The target is a winged helix-turn-helix DNA-binding protein from Halobacteria, or possibly one domain of it.

Target sequence: MRRSGSWQSVWDDRILEWIRENDGHGTPKKLKDSGLIRVSRAHISRRCQKLAENGLLKPVGNGAYIITEEGKAYLDEEYDAERKVYIEESTGSGENHATESTNNA

The binder is an antibody Fv, starting from: VH: QVQLVQSGAEVKKPGASVKVSCKGSGYTFTESIIHWVRQAPGQRLEWIGEIAASYDETYYNQKFKGRVTLTVDISASTAYMELSSLRSEDTAVYYCARTEVDDNGNTWLGVWGQGTLVTVSS VL: DVVMTQSPLSLPVTPGEPASISCRSSQSLLQGNAYSIFNWYLQKPGQSPQLLIYGISNRASGVPDRFSGSGSGTDFTLKISRVEAEDVGVYYCMQNSPSLSTFGQGTKVEIK

Modelled complex:
């Protein structure tokens, strides 16, 4: 399961997923207009800013964002968004490196 | 037209609490982010915090964290700011303001309440 | 925290002359901080603040074109090409970051 940060909200995963599915970029307007994210454009903009502050999105001007490699890795359960570190597999091949898990995300 | 109307002036003693209301009209309240800003006599504007009306999501200026609580009552289209453990330095005009946005990602405080004077005196 | 520093703090002007107000942020508001938003507000005597310029350089609805904003990075400027008597008041710059919003100290513009 994904290793979310304490700073995240329930809509953050859907924002990241939508952007990844739409050529890796988007705006709060496009996210709102998709009909899939049921909060205001102002709220979506705030979440995009928070995601960018935490390295999962990158702002590219005029309200547009792109998903980072960390953002993609987070969605794929390969990046810990609270600790801001990649999740490593064990060196024994075929064993997973365990990382801290405190709850369901 | 879009309006924010605040509750009336308050006089409080040190150590008390005050709760200022900010009622919105002319827009969909659940789409609002409401900021609170104060201005002590002769002083600069000072940001207190913000609350998203459709979510229980708040951000506070650390100067006030622990003493300020922002809430909303969606059914009344009203935001509230409660400040506890009042001191004489908390004497100020308290404003609420609503965030507006455009299609290019700009945001600003476009609609302001009329202000609420809170006087803290012994 | 992002500190916004305005200059000058007091600006007496003669009507018809230009005026210029500077605002400097302690951190860059561009590039890696594109999530910070920069705006100008005017508080006329006895009134609530009102939006003047948003997004550095965009005039709010109803704001005359004698007002212009510019800047990048840490340095921002508000210009009034020809000051009128109705322009008196205190001008504030403001930044909005995801964690904290901050105002400059204000610049009081008044008629000489």

Numbering runs sequentially along each chain. The target site centres on a helix bearing basic R41, R46, R47 and K50 alongside A42, H43, Q49 and E53. Nearby lie W11 and a strand and loop running from P59 to G63.

All structures, and the effect of every swap, are computed predictions rather than measurements. The starting design is the first running best. It has no reliable pose on the target, so what its residues touch is unknown.

## Trial 1

VH V101Y puts an aromatic ring in CDR-H3, and VL Y35R puts a positive charge in CDR-L1. Carrying both, the binder is predicted to bind worse than the running best. Its pose remains uncertain.

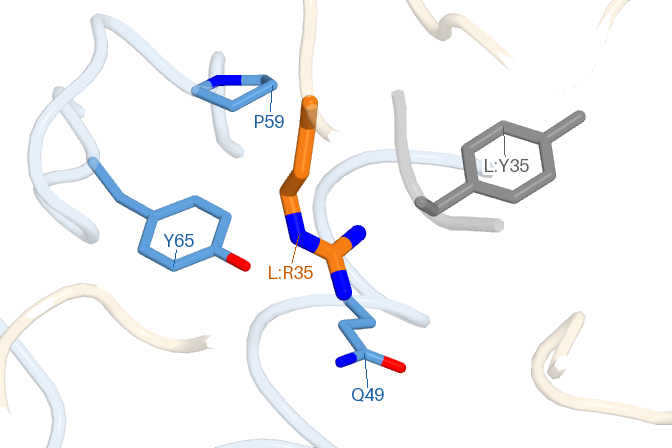
VL Y35R near target Q49, P59 and Y65, with the old binder laid onto the new pose (old side chain gray, new orange, target blue). Here and below, any dashes link polar atoms that lie close in one sampled model; the description keeps to bonds found in a majority of the models.

## Trial 2

VH E50V removes an acid from CDR-H2, while VL A34Y enlarges a CDR-L1 side chain. This variant's predicted affinity is lower, with no dependable contacts to explain why.

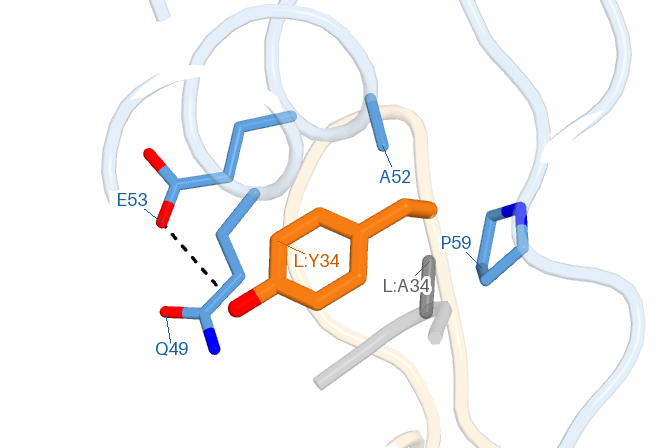
VL A34Y near target Q49, E53 and P59, with the old binder overlaid.

## Trial 3

VH Y59A/V101Y removes a ring from CDR-H2 and adds one to CDR-H3. Modelled binding after these swaps is weaker, and the pose stays unresolved.

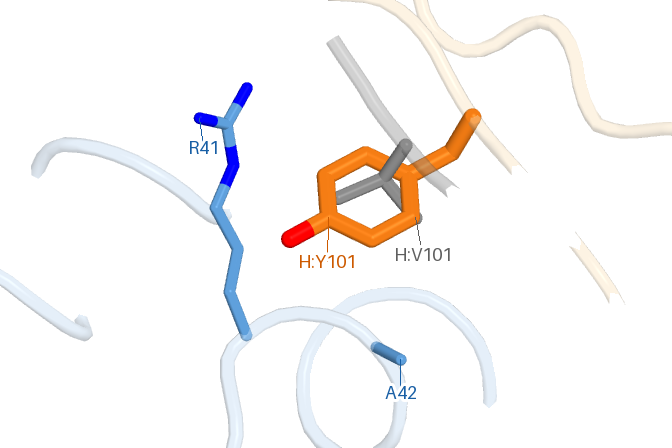
VH V101Y beside target R41 and A42.

## Trial 4

VH I33Q/G105L makes a CDR-H1 position polar and replaces a flexible CDR-H3 glycine. With this pair, the binder is expected to bind worse, again without a settled pose.

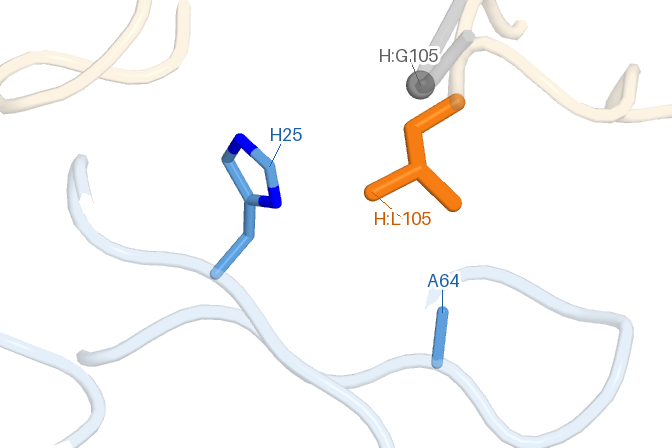
VH G105L near target H25 and A64, with the old binder superimposed.

## Trial 5

VH G105R adds a long cation to CDR-H3, and VL S99F adds a hydrophobic ring to CDR-L3. Computed affinity falls below that of the running best, for no clear structural reason.

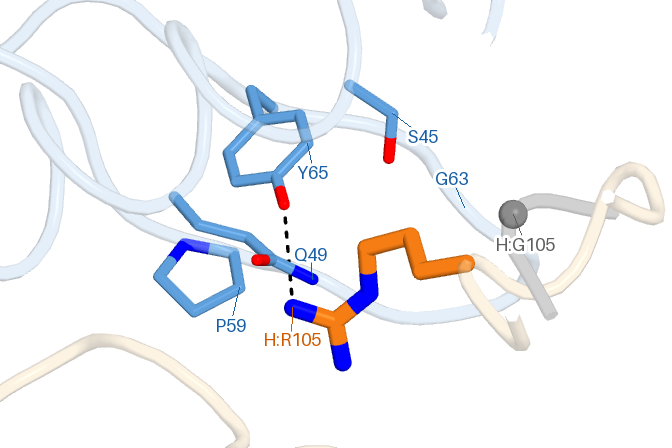
VH G105R with target S45, Q49, P59 and G63.

## Trial 6

VH V101W brings a bulky indole into CDR-H3, while VL Y35F removes a hydroxyl from CDR-L1. Predicted binding is weaker, and the binder still cannot be placed reliably.

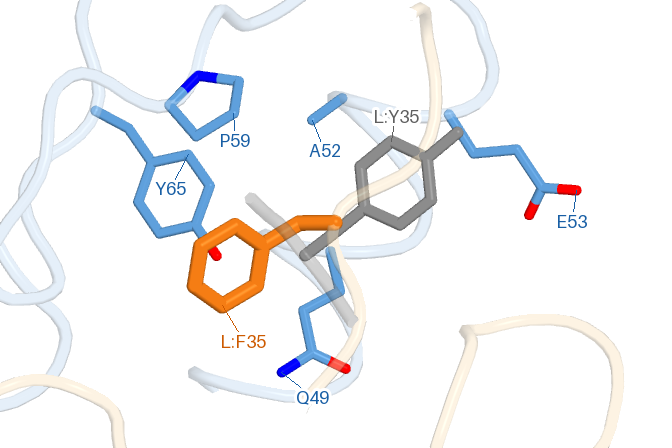
VL Y35F with target Q49, E53, P59 and Y65.

## Trial 7

VH Y59F/N104R takes a hydroxyl from CDR-H2 and adds positive charge to CDR-H3. Carrying these swaps, the binder is modelled to bind worse. Arginine may suit a basic site poorly, but no firm pose supports that inference.

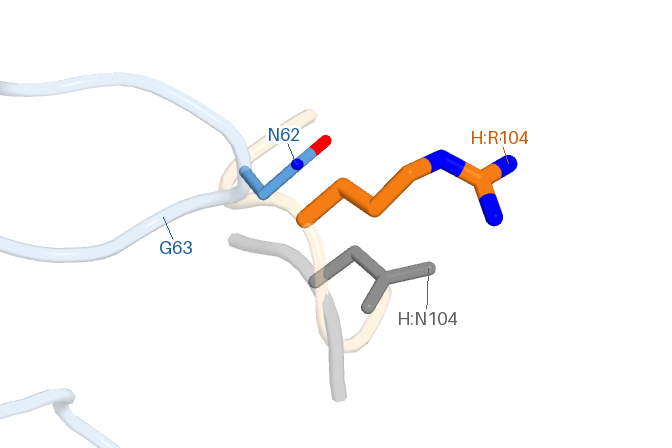
VH N104R beside target N62 and G63.

## Trial 8

VH N104T places a branched side chain in CDR-H3, and VL S99D places an acid in CDR-L3. The variant has lower predicted affinity, and its contacts remain undefined.

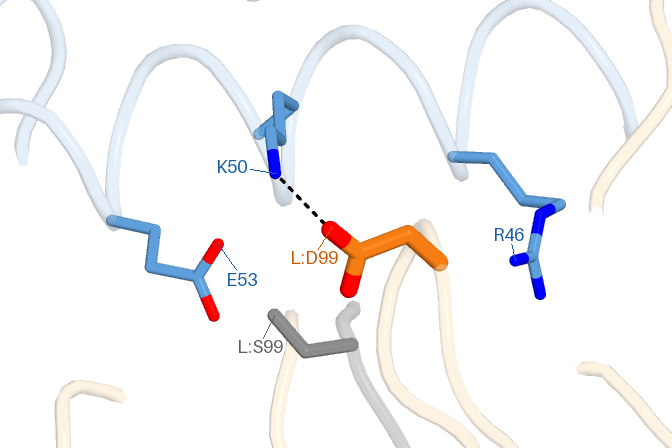
VL S99D with target R46, K50 and E53.

## Trial 9

VH Y55F/V101K makes a CDR-H2 ring less polar and puts lysine in CDR-H3. Binding is expected to weaken, although the uncertain pose leaves the cause open.

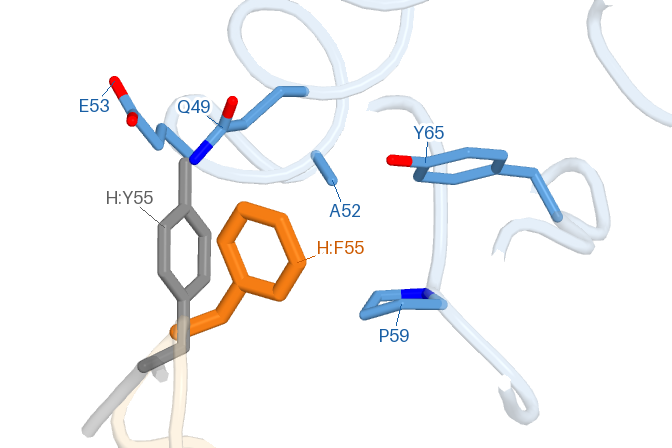
VH Y55F near target Q49, E53 and P59, with the old binder overlaid.

## Trial 10

VH Y59Q/D103W trades a CDR-H2 ring for an amide and a CDR-H3 acid for an indole. So altered, the binder is predicted to bind worse, and no trustworthy interface emerges.

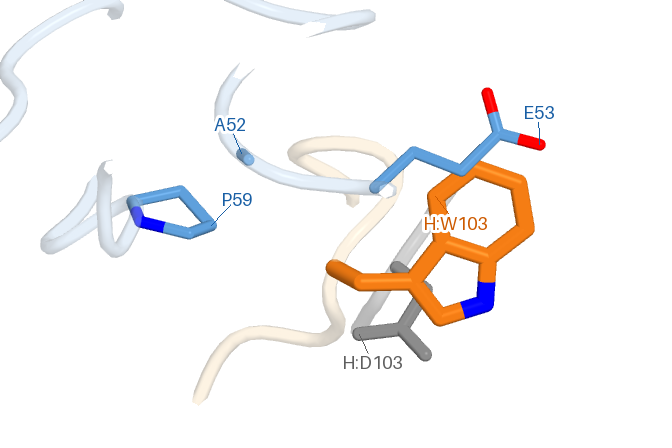
VH D103W near target A52, E53 and P59, with the old binder superimposed.

## Trial 11

VH V101E adds an acid to CDR-H3, while VL S99Y enlarges a CDR-L3 residue. Modelled affinity is lower and the pose unsettled, so extra negative charge is not enough in this pairing.

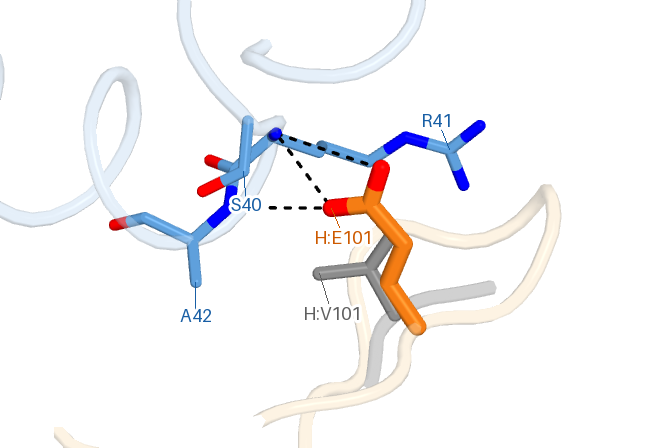
VH V101E near target S40, R41 and A42, with the old binder overlaid.

## Trial 12

VH E31H replaces a CDR-H1 acid, and VL Y35T shrinks a CDR-L1 side chain. Computed binding after these swaps is weaker, with no reliable contacts to interpret.

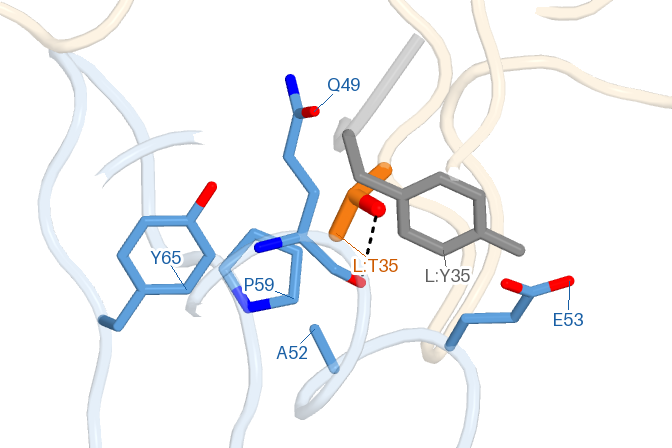
VL Y35T with target Q49, E53, P59 and Y65.

## Trial 13

VH E31A/G105A puts alanine in both CDR-H1 and CDR-H3. Carrying the pair, the binder is expected to bind worse. Its placement stays doubtful.

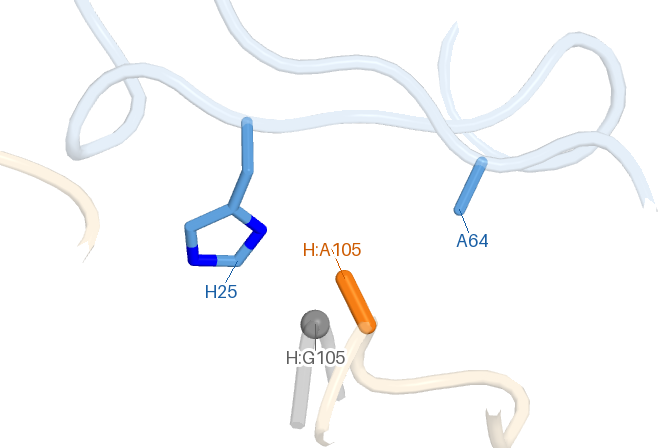
VH G105A near target H25 and A64, with the old binder superimposed.

## Trial 14

VH D102E/N104S lengthens an acid and shortens a polar side chain within CDR-H3. The variant's predicted affinity is lower, again without a clear pose, and the starting design remains the running best.

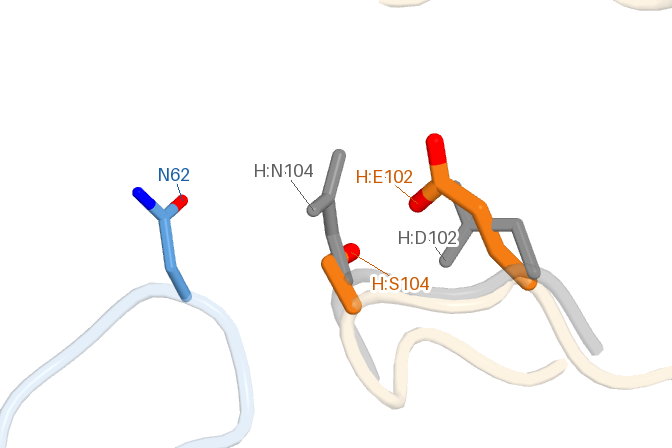
VH D102E/N104S with target N62.

## Trial 15

VH V101A/N104D trims a valine and turns an amide into an acid, both at CDR-H3 positions whose contacts are unknown. Predicted binding after these swaps is stronger, and the variant becomes the running best.

A defined pose now appears. VH A101 rests against target A42, and VH D104 forms a hydrogen bond with target G63, backbone to backbone. That bond needs no carboxylate, so any benefit of aspartate may come from loop shape or attraction to the basic site. The contributions of the two swaps cannot be separated.

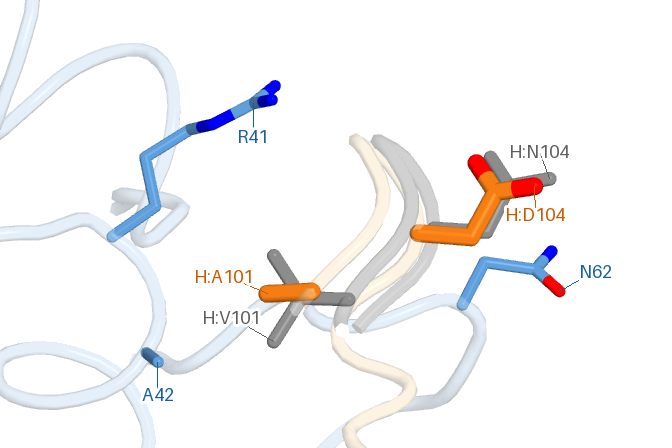
VH V101A/N104D with target R41, A42 and N62.

## Trial 16

VL Y35L/P98D alters CDR-L1 and CDR-L3. In the running best, VL Y35 makes a backbone hydrogen bond with target Q49 and lies against P59. VL P98 makes one with target R46 and nestles among Q49, K50 and E53. Carrying these swaps, the binder is predicted to bind far worse, and neither is kept.

The defined pose is lost. Leucine lacks tyrosine's flat face, while aspartate gives up proline's rigidity and may be repelled by target E53. Either change could be responsible.

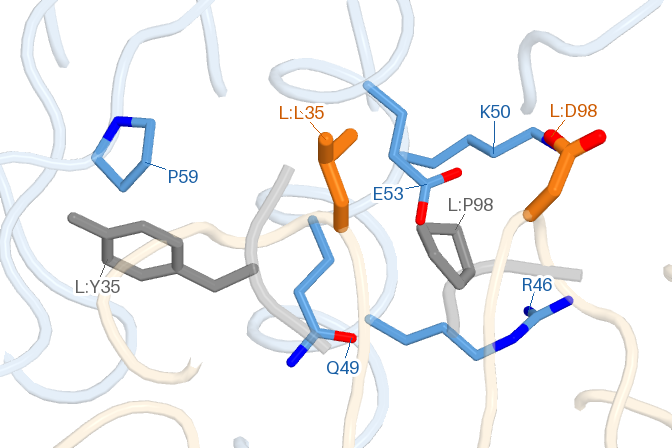
VL Y35L/P98D with target R46, Q49, K50, E53 and P59.

## Trial 17

VH T99F/A101V adds a ring to CDR-H3 and restores its valine. Beforehand, VH T99 only grazes target A42, while VH A101 sits against it. The variant's predicted affinity is far higher, making it the running best.

VH F99 now presses against target A42 and R46, and VH V101 keeps the A42 contact. The pose shifts: VH T107 hydrogen-bonds to target Q49, VL Q31 meets target P59, and VL N96 gains a backbone hydrogen bond with target R46. In exchange, VH I33 leaves target A42, VH D103 leaves target K29, and VL Y35 loses its bond to target Q49.

The ring plausibly fills space beside the target's small alanine and long arginine, although neither swap is tested alone. Alanine at VH 101 is evidently dispensable in this setting.

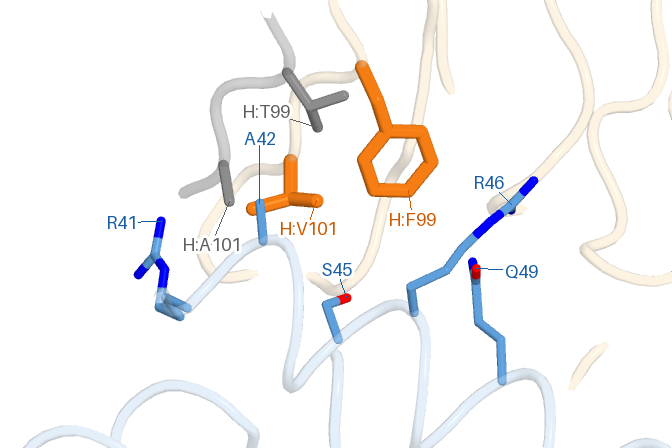
VH T99F/A101V with target R41, A42, S45, R46 and Q49.

## Trial 18

VH H35W/D102Q changes two marginal contacts: H35 in CDR-H1 brushes target R46, and D102 in CDR-H3 just reaches target R41. Modelled binding after these swaps is far weaker, so the running best stands.

VH W35 still only skims target R46, and VH Q102 holds no consistent contact. VH I33 gains target A42 and VL Y35 gains target P59, but VH E31, I33 and F99 lose their interactions with target S40, H43 and A42, respectively. The indole may crowd neighbouring binder residues, or the lost charge may reduce attraction to the site.

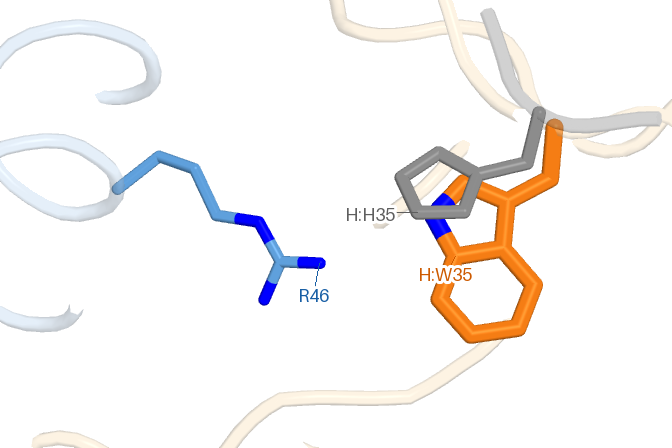
VH H35W beside target R46.

## What the target asks of a binder

The best design overall comes from trial 17. It differs from the start by VH T99F/N104D and is predicted to bind far better, through a confidently modelled interface.

Its sequence: VH: QVQLVQSGAEVKKPGASVKVSCKGSGYTFTESIIHWVRQAPGQRLEWIGEIAASYDETYYNQKFKGRVTLTVDISASTAYMELSSLRSEDTAVYYCARFEVDDDGNTWLGVWGQGTLVTVSS VL: DVVMTQSPLSLPVTPGEPASISCRSSQSLLQGNAYSIFNWYLQKPGQSPQLLIYGISNRASGVPDRFSGSGSGTDFTLKISRVEAEDVGVYYCMQNSPSLSTFGQGTKVEIK

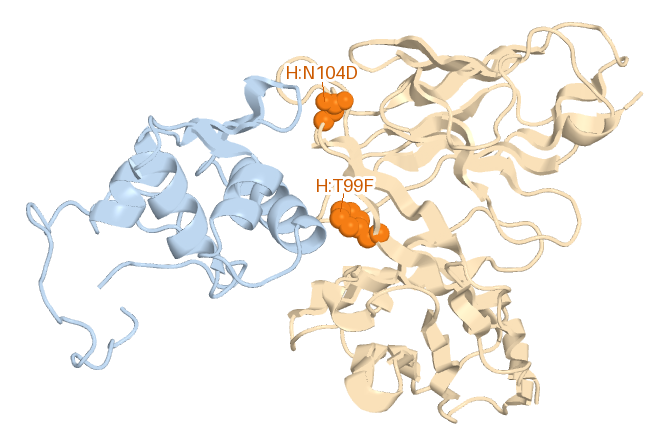
The whole complex, with the target pale blue, the binder pale orange and the VH T99F/N104D side chains as orange spheres.

The predictions favor a nonpolar patch against the target helix. Aromatic VH F99 and compact V101 cover target A42, VH I33 and A52 meet target H43, and VH I33 and F99 both contact target R46. Rigid VL P98 lies along target R46, Q49, K50 and E53. Aromatic VH Y55 extends the patch to target W11 and V39.

Around this patch, the favored design answers arginines with acids: VH E50, E57 and D103 form salt bridges with target R46, R47 and R41, respectively. Hydroxyl-bearing residues add hydrogen bonds, from VH Y59 to target R47, VH T107 to target Q49, and VL S99 to target E53. Backbone hydrogen bonds join VH E31, VH D104 and VL N96 to target S40, G63 and R46.

The predictions argue against bulky or charged residues at VH 101, against replacing VH Y59, VH G105, VL Y35 or VL S99, and especially against VL Y35L/P98D and VH H35W/D102Q. Because every swap comes with a partner, and most variants lack a reliable pose, these cautions apply more firmly to the tested pairs than to any single residue.